# Designing a nanobody against a Streptomyces anti-sigma factor antagonist

The target is a Streptomyces anti-sigma factor antagonist, or possibly one domain of it.

Target: MSPMEAVSRTGEARASREDRLLVVNRGGGRPGTVLLTLDGELDHDTVKPLRTALEESTGAARVVVDCSGLRFCDSTGLNVLLRTRLRLLTEGGRMDLAGLRSPVRRIFEITGALNVFRVYDDADAALADTGTGN

Starting nanobody, numbered sequentially: QVQLQESGGGLVQAGGSLRLSCVASGRSISGHLTVWFRQAPGKERKFVAAIYGDLTNYAESVKGRFTISRDNAKNTVHLQMNSLKPEDTAVYYCHSSNYRRGEEYWGKGTQVTVSS

Predicted complex (target, then binder):
Amino acid sequence: MSPMEAVSRTGEARASREDRLLVVNRGGGRPGTVLLTLDGELDHDTVKPLRTALEESTGAARVVVDCSGLRFCDSTGLNVLLRTRLRLLTEGGRMDLAGLRSPVRRIFEITGALNVFRVYDDADAALADTGTGN
Amino acid sequence: QVQLQESGGGLVQAGGSLRLSCVASGRSISGHLTVWFRQAPGKERKFVAAIYGDLTNYAESVKGRFTISRDNAKNTVHLQMNSLKPEDTAVYYCHSSNYRRGEEYWGKGTQVTVSS
């Protein structure tokens, strides 16, 4: 795999054991933007595919995580997202969320995580917003 | 409604320590993402350290020397700076944000000068 082929991760999918979580790189439609789509349950047993995809995206200027298919999230899943947000901030990047649905959205509200993330109604809205900001 | 006031800067010799404070007046910033940035003359503002809840992160150049902490009772975030080096010389800015509430605040900065 050449370095040029390794840069394009669009279409790559990573699944947890027993397929409880699927993470798909959909591509952000522009250089430096990564869109990751989550489907399933995010918890201490399923977090590895998301952690791996986020680590592979560290050099991106922007990571959008589409949570519209996310049906469950525990503190481990939330912490992976928060740590990644802080890591990208260190390098001048940003991390945005899209499509948070109840009951997962309520967990983010109760824990205060909505204070840290910009949250869009859906991935299309997130990708259409090309504004700067941290 | 919220104003951030940095303090604790000054002139110090290399190897010395300073403790910066960012005091918020008005609403509590305990639920905010709070970040220290620094800006050397003629340079872009650079990340130093961040705190949100119990999570912290540091620029590689300051790890092991600087510690960010929060005192919610005083609505204050601190930056303890040890083993200071001349390259730490900069104006240090406190930034605090809460995206759910649409709030973003900057302090006016405090000068830190480290002499050799």
């Amino acid at each position: 795999m050449s370095p040029m082929e390794a840069v394009s991760r669009t279409g790559e999918a990573r699944a947890s054991r027993e397929d409880r979580l699927l993470v798909v790189n959909r591509g952000g439609g522009r250089p430096g933007t990564v869109l990751l789509t989550l489907d399933g349950e995010l918890d201490h047993d399923t977090v590895k595919p998301l952690r791996t995809a986020l680590e592979e995206s560290t050099g991106a200027a922007r990571v959008v995580v589409d949570c519209s298919g996310l049906r469950f999230c525990d503190s481990t899943g939330l912490n992976v997202l928060l740590r990644t947000r802080l890591r990208l901030l260190t390098e001048g990047g940003r991390m945005d969320l899209a499509g948070l649905r109840s009951p997962v959205r309520r967990i983010f509200e109760i824990t205060g995580a909505l204070n840290v993330f910009r949250v869009y109604d859906d991935a299309d809205a997130a990708l259409a917003d090309t504004g700067t900001g941290n | 409604q919220v104003q951030l006031q940095e303090s604790g800067g000054g002139l110090v010799q290399a190897g010395g320590s300073l403790r910066l404070s960012c005091v918020a007046s008005g609403r509590s910033i305990s639920g905010h993402l709070t970040v220290w940035f620094r800006q050397a003359p003629g340079k872009e503002r650079k990340f130093v350290a961040a705190i949100y809840g119990d999570l912290t992160n540091y620029a590689e150049s300051v790890k092991g020397r600087f510690t960010i902490s929060r005192d919610n009772a005083k609505n204050t975030v601190h930056l303890q700076m040890n083993s200071l080096k001349p390259e730490d010389t900069a104006v240090y800015y406190c930034h605090s944000s809460n995206y759910r509430r649409g709030e973003e605040y900057w302090g006016k900065g405090t000068q830190v000068t480290v002499s050799s």

All structures and outcomes here are computed, not measured, and real binding may differ.

## Design 1: L33F and Y99F

True or false: the binder substitutions L33F (CDR1) and Y99F (CDR3) change binding very little.

Result: False; predicted binding deteriorates. Neither this variant nor the starting nanobody docks reliably, so contacts cannot explain why. The starting nanobody remains the incumbent, the best design so far.

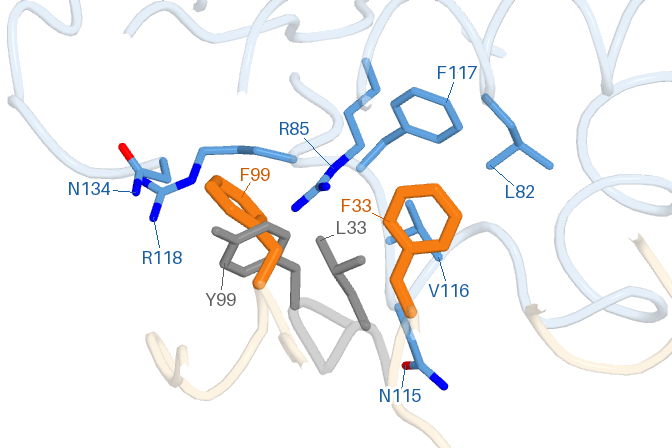
L33F and Y99F with target L82, R85 and N115 to R118, with old side chains gray, new ones orange and target residues blue. The close-ups each come from a single predicted structure, whose polar contacts are dashed; the description keeps to bonds found in a majority of the models.

## Design 2: L33F and Y99N

What verdict would you give L33F paired with a smaller, polar Y99N?

Result: Unfavourable; predicted binding goes down. The placement is again too uncertain to interpret, and both substitutions are dropped.

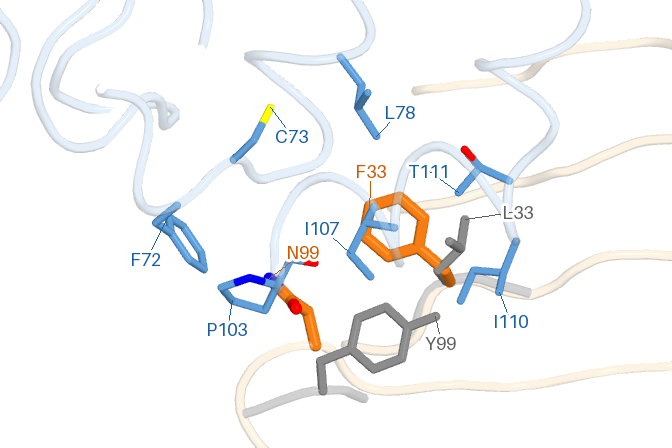
L33F and Y99N with target F72, L78, I107 and I110, the old binder overlaid on the new pose.

## Design 3: N57Y and N98L

How do N57Y (CDR2) and N98L (CDR3) compare with the incumbent?

Result: They probably underperform it. Both replace asparagine with something bulkier and less polar, but no dependable pose shows what that does. Neither is kept.

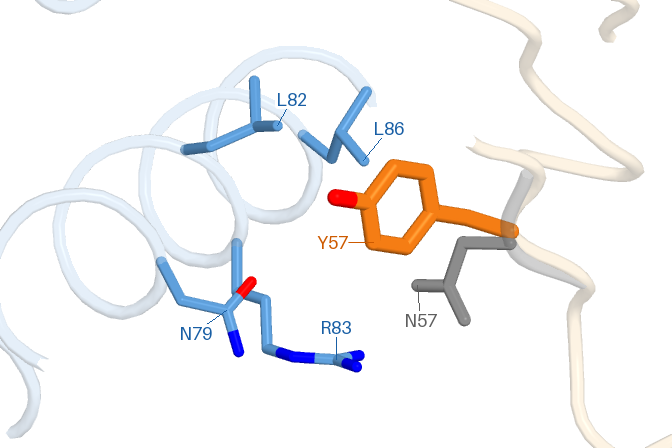
N57Y with target N79, L82, R83 and L86, the old binder overlaid on the new pose.

## Design 4: R100Y

Is the interaction likely to be reinforced by R100Y in CDR3?

Result: Yes, likely reinforced. A credible pose emerges, with binder Y100 resting against target L114 and hydrogen bonding to it, backbone to backbone. That bond does not require tyrosine, so the ring may help indirectly. This becomes the incumbent.

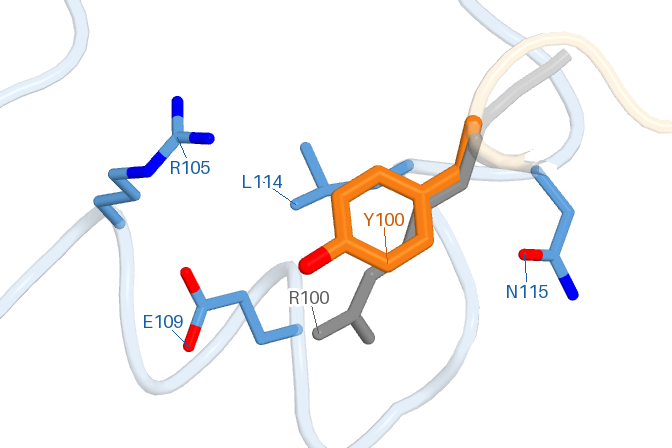
R100Y with target R105, E109, L114 and N115.

## Design 5: Y52F and N57S

With Y52F and N57S in CDR2, does the binder become less sticky?

Result: No, it is predicted to become stickier, and both are kept. Binder F52 gives up tyrosine's hydrogen bond to the target G112 backbone but still lies against L82 and V116, a greasy patch suited to phenylalanine. Binder S57 touches target L86 without asparagine's bond to that backbone. Elsewhere, binder Y100 gains a hydrogen bond to target E109, while binder N98 loses one to target N115. Neither substitution can claim the credit alone.

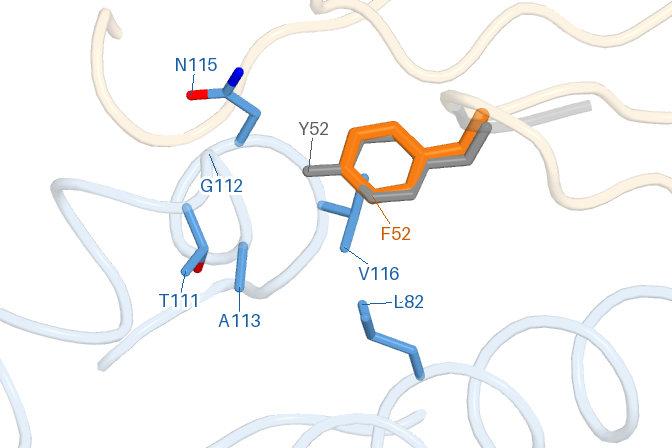
Y52F with target L82, G112 and V116.

## Design 6: Y58L and Y99W

True or false: Y58L (CDR2) and Y99W change binding very little.

Result: False; modelled binding deteriorates, and the incumbent stays. Binder position 58 only grazes target T90, before and after. Binder W99 keeps tyrosine's backbone bond to target N115 and its contacts with V116, F117 and R118. It adds packing on N115, to which binder N98 also bonds again. These contacts do not account for the decline.

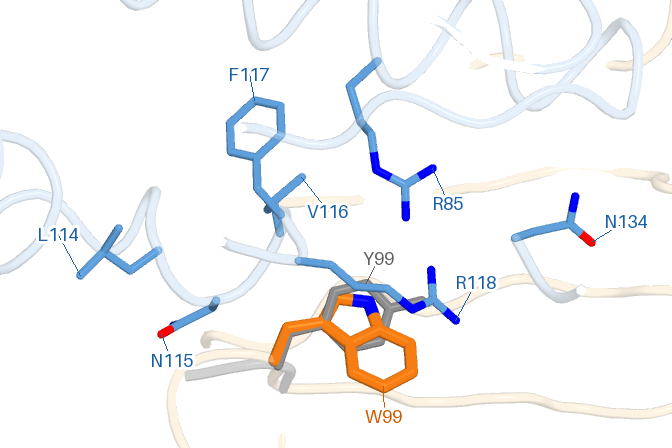
Y99W with target R85 and N115 to R118.

## Design 7: L33Q and L55A

What verdict would you give L33Q with L55A in CDR2?

Result: Unfavourable; predicted binding drops sharply, and the pair is discarded. In the incumbent, binder L33 brushes target R85, L89 and V116, while binder L55 leans on target L82 and R83. The variant has no reliable pose. Making one leucine polar and shortening the other plausibly removes hydrophobic support.

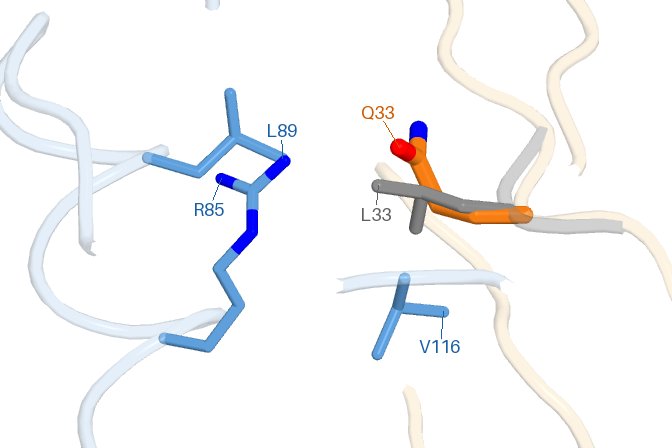
L33Q with target R85, L89 and V116, the variant overlaid on the earlier pose.

## Design 8: L55I and Y99E

How do L55I and Y99E compare with the incumbent?

Result: They probably outperform it, and both carry forward. Binder E99 preserves the backbone bond to target N115 and the packing along V116 to R118, and adds a salt bridge to target R85. Binder I55 leaves target L82 and R83 and just reaches T111, while binder Y100 loses its bond to target E109. An acid beside two arginines is a plausible source of the gain, though this pair cannot isolate it.

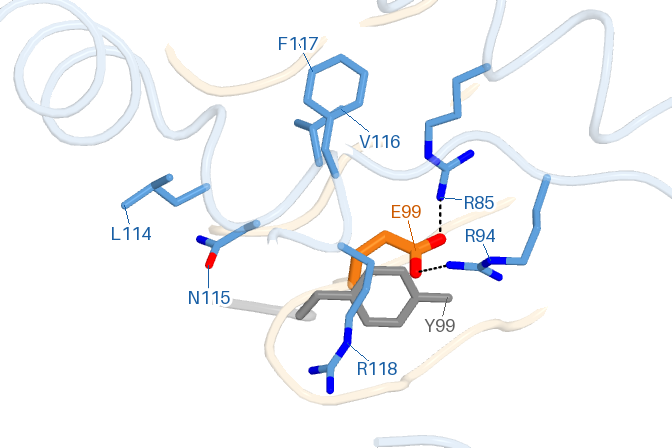
Y99E with target R85 and N115 to R118.

## Design 9: G31Q and E99W

Is the interaction likely to be reinforced by G31Q (CDR1) and E99W?

Result: No, likely undermined severely, so neither is kept. Binder Q31 retains glycine's backbone hydrogen bond to target N115. Binder W99 still lies along target N115 to R118 and reaches N134, but the salt bridge to R85 is gone. The larger ring may be a poor trade for the charge.

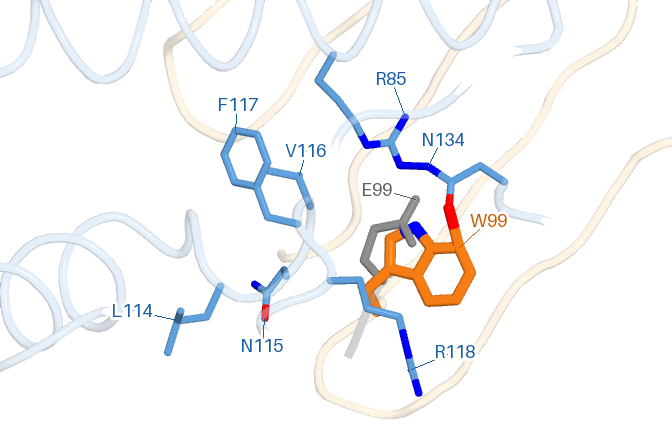
E99W with target R85, N115 to R118 and N134.

## Design 10: Y100R and R101L

With Y100R and R101L in CDR3, does the binder become less sticky?

Result: No, it is expected to become stickier, and this is the new incumbent. Binder Y100 had come to merely skim target L114 and N115. R100 nestles against L114, bonds to its backbone and hydrogen bonds to N115. Binder A50 also gains contact with target L86. Binder position 101 makes no lasting contact as either residue. Since replacing R100 helped earlier, its value may depend on the surrounding substitutions.

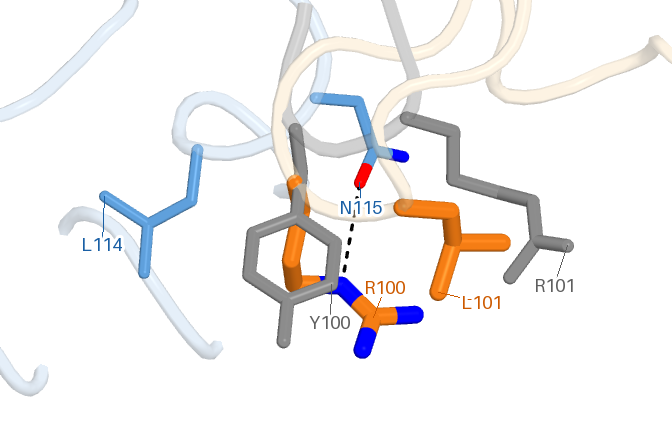
Y100R and R101L with target L114 and N115.

## Design 11: F52W and S57Q

True or false: F52W and S57Q change binding very little.

Result: False; predicted binding deteriorates greatly, and the incumbent stands. Binder W52 keeps target L82 and V116 but trades L86 for G112 and A113. Binder S57 had come to hydrogen bond with the target L86 backbone, whereas Q57 hardly reaches that residue. Binder L33 also loses target L89. The larger side chains seem to loosen the hold on this helix.

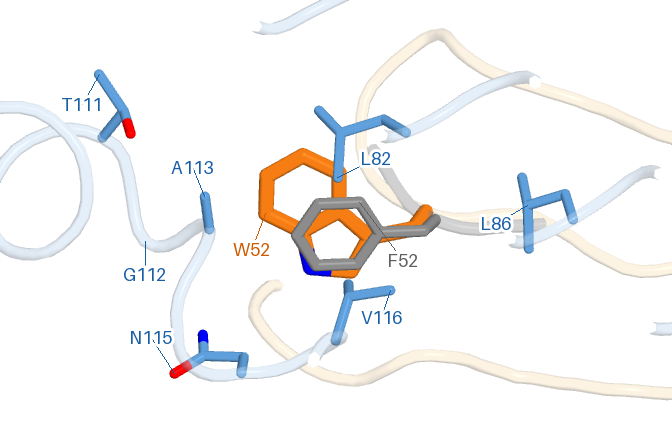
F52W with target L82, L86, G112, A113 and V116.

## Design 12: F52L and N98K

What verdict would you give F52L with N98K?

Result: Unfavourable; computed binding falls steeply, and both are dropped. Binder L52 keeps target V116 but exchanges L82 and L86 for G112 and A113. Binder K98 touches target N115, as asparagine did. The pose shifts, taking binder L33 off target L89 and framework residue F47 off L89 and T90. Leucine may be too small to span the patch that phenylalanine covers.

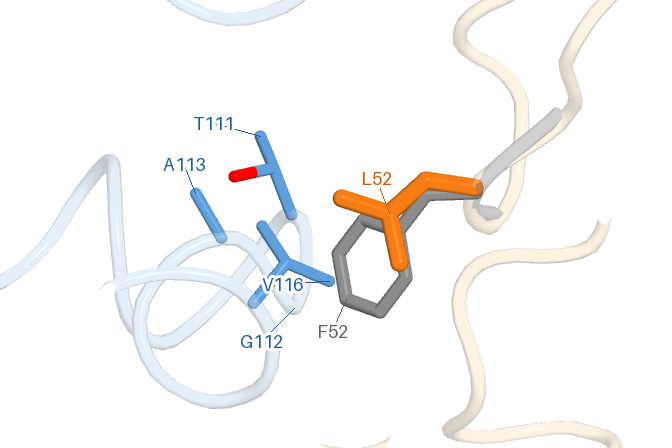
F52L with target G112, A113 and V116, the old binder overlaid on the new pose.

## Design 13: E99Y

How does E99Y alone compare with the incumbent?

Result: It probably underperforms by a wide margin, so E99 stays. In the incumbent, binder E99 now forms its salt bridge with target R118. Y99 keeps the backbone bond to target N115 and hydrogen bonds to R85, but offers no charge. The binder shifts, and its L33 and F47 leave target L89. This single substitution isolates glutamate's advantage over tyrosine, most likely charge pairing.

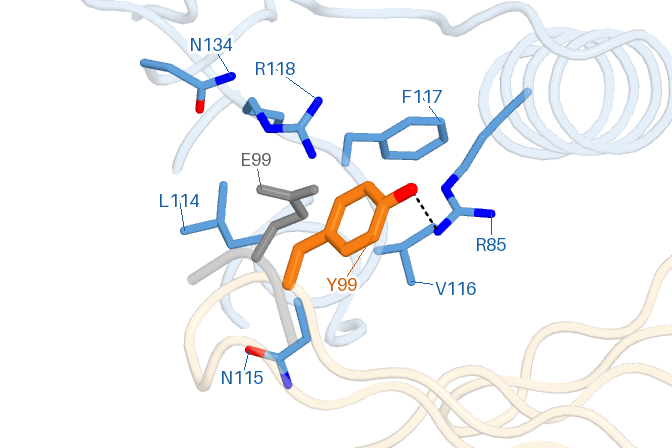
E99Y with target R85, N115 and R118.

## Design 14: F52W and E99Y

Is the interaction likely to be reinforced by combining F52W with E99Y?

Result: No, likely undermined badly, and the incumbent holds. Binder W52 picks up target L78, G112 and A113 but loses L86. Binder Y99 again swaps the target R118 salt bridge for a hydrogen bond to R85. The pose moves, separating binder L33 and F47 from target L89, and the new contacts apparently cannot compensate.

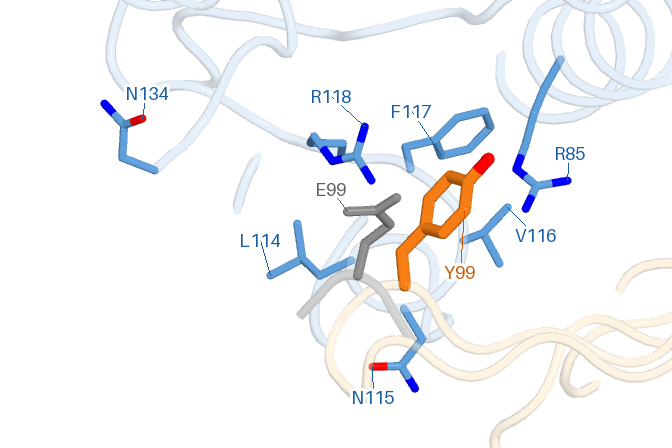
E99Y in the double variant, with target R85, N115 and R118.

## Design 15: G31I and T56L

With G31I and T56L (CDR2), does the binder become less sticky?

Result: Yes, far less sticky in the prediction, so both are rejected. Binder I31 loses glycine's backbone bond to target N115, and binder L56 loses threonine's light touch on target L86. Binder A50 and F52 also leave target L86, and binder L33 leaves L89. Branched isoleucine may disfavour a loop shape that glycine allows, though T56L could share the blame.

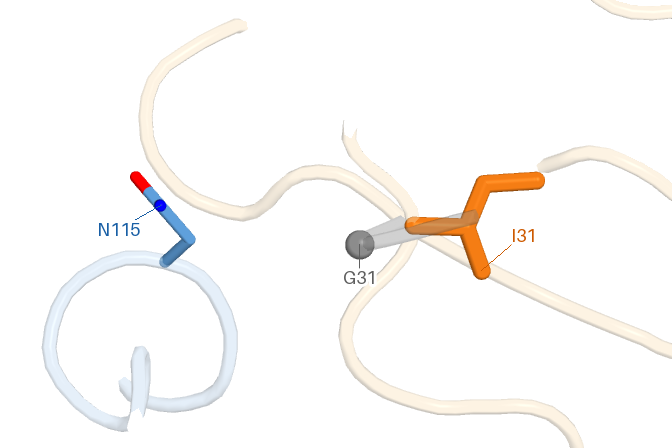
G31I with target N115.

## Design 16: S57R

True or false: S57R changes binding very little.

Result: False; predicted binding deteriorates markedly, and S57 stays. Binder R57 spreads over target L86, R87 and T90 but forfeits serine's bond to the L86 backbone. Binder F52 loses target L86, and binder I55 loses its regained contact with target R83. A long, positive side chain probably both crowds and repels this arginine-rich helix.

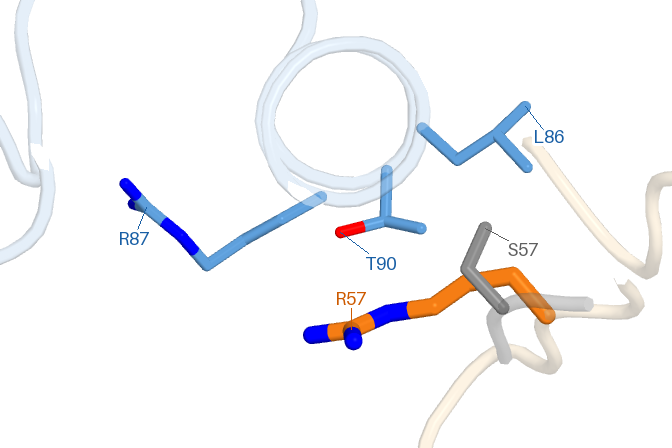
S57R with target L86, R87 and T90.

## Design 17: L33G and E99Q

What verdict would you give L33G with E99Q?

Result: Unfavourable; expected binding drops heavily, and neither is kept. Glycine removes the binder side chain that covered target L86 and L89, while glutamine removes the charge that paired with target R118. No trustworthy pose remains, and either loss could be responsible.

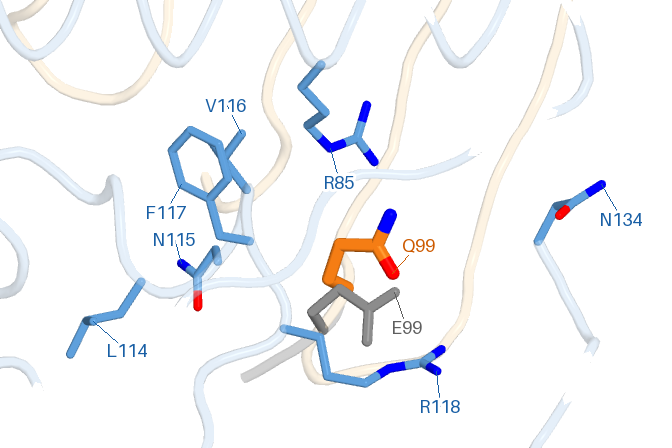
E99Q with target R85, N115 and R118.

## Design 18: F52L and Y58T

How do F52L and Y58T compare with the incumbent?

Result: They probably fall far short of it and are dropped. Binder L52 again loses target L82 and L86, touching only G112 and V116. Binder position 58 trades its faint contact with target T90 for a backbone hydrogen bond to R83. The pose shifts, and binder L33 and F47 leave target L89. The resemblance to design 12 suggests that F52L contributes.

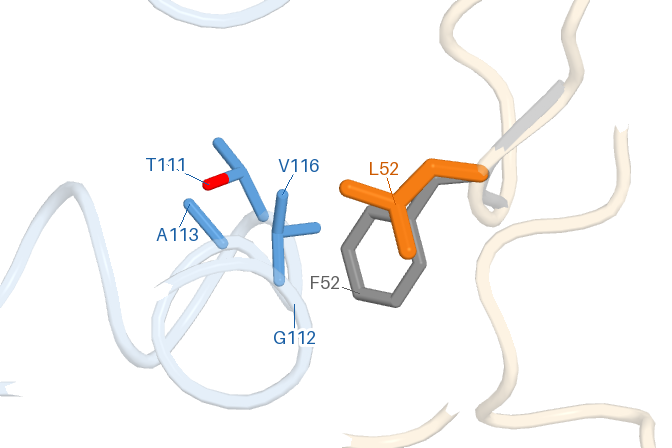
F52L with target G112 and V116, the old binder overlaid on the new pose.

## What this target wants from a binder

Design 10 is the overall best, with a confidently modelled interface and far better predicted binding than the start. It carries Y52F, L55I, N57S, Y99E and R101L.

Final nanobody: QVQLQESGGGLVQAGGSLRLSCVASGRSISGHLTVWFRQAPGKERKFVAAIFGDITSYAESVKGRFTISRDNAKNTVHLQMNSLKPEDTAVYYCHSSNERLGEEYWGKGTQVTVSS

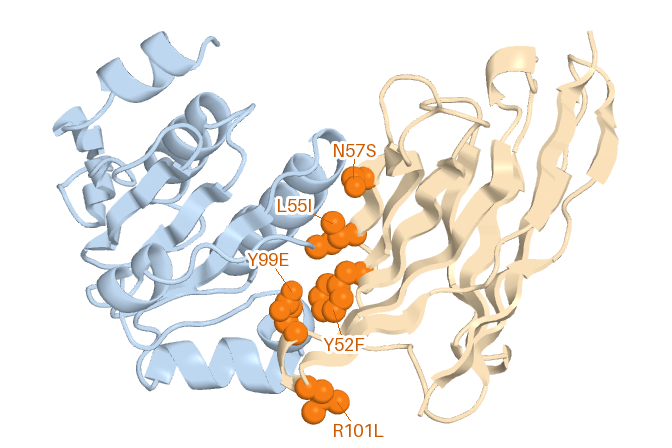
The final complex, target pale blue and binder pale orange, with side chains that differ from the start as orange spheres.

The predictions favor hydrophobic cover for the target helix bearing L82, L86 and L89, supplied by binder L33, F47, A50, F52 and I55. Phenylalanine appears to be the right size at binder position 52, where it bridges target L82, L86 and V116. Small, polar serine suits position 57, bonding to the target L86 backbone.

Along target L114 to R118, they favor backbone hydrogen bonds from binder G31, E99 and R100, with N98 resting on target N115. Position 99 prefers an acid that can pair with target R118 or R85.

The predictions argue against an aromatic residue in place of binder E99, and against arginine at 57. On the weaker evidence of paired substitutions, they also discourage tryptophan or leucine at 52, bulk at 31, and a polar or absent side chain at 33. New contacts seem a poor exchange for the hold on target L86 and L89.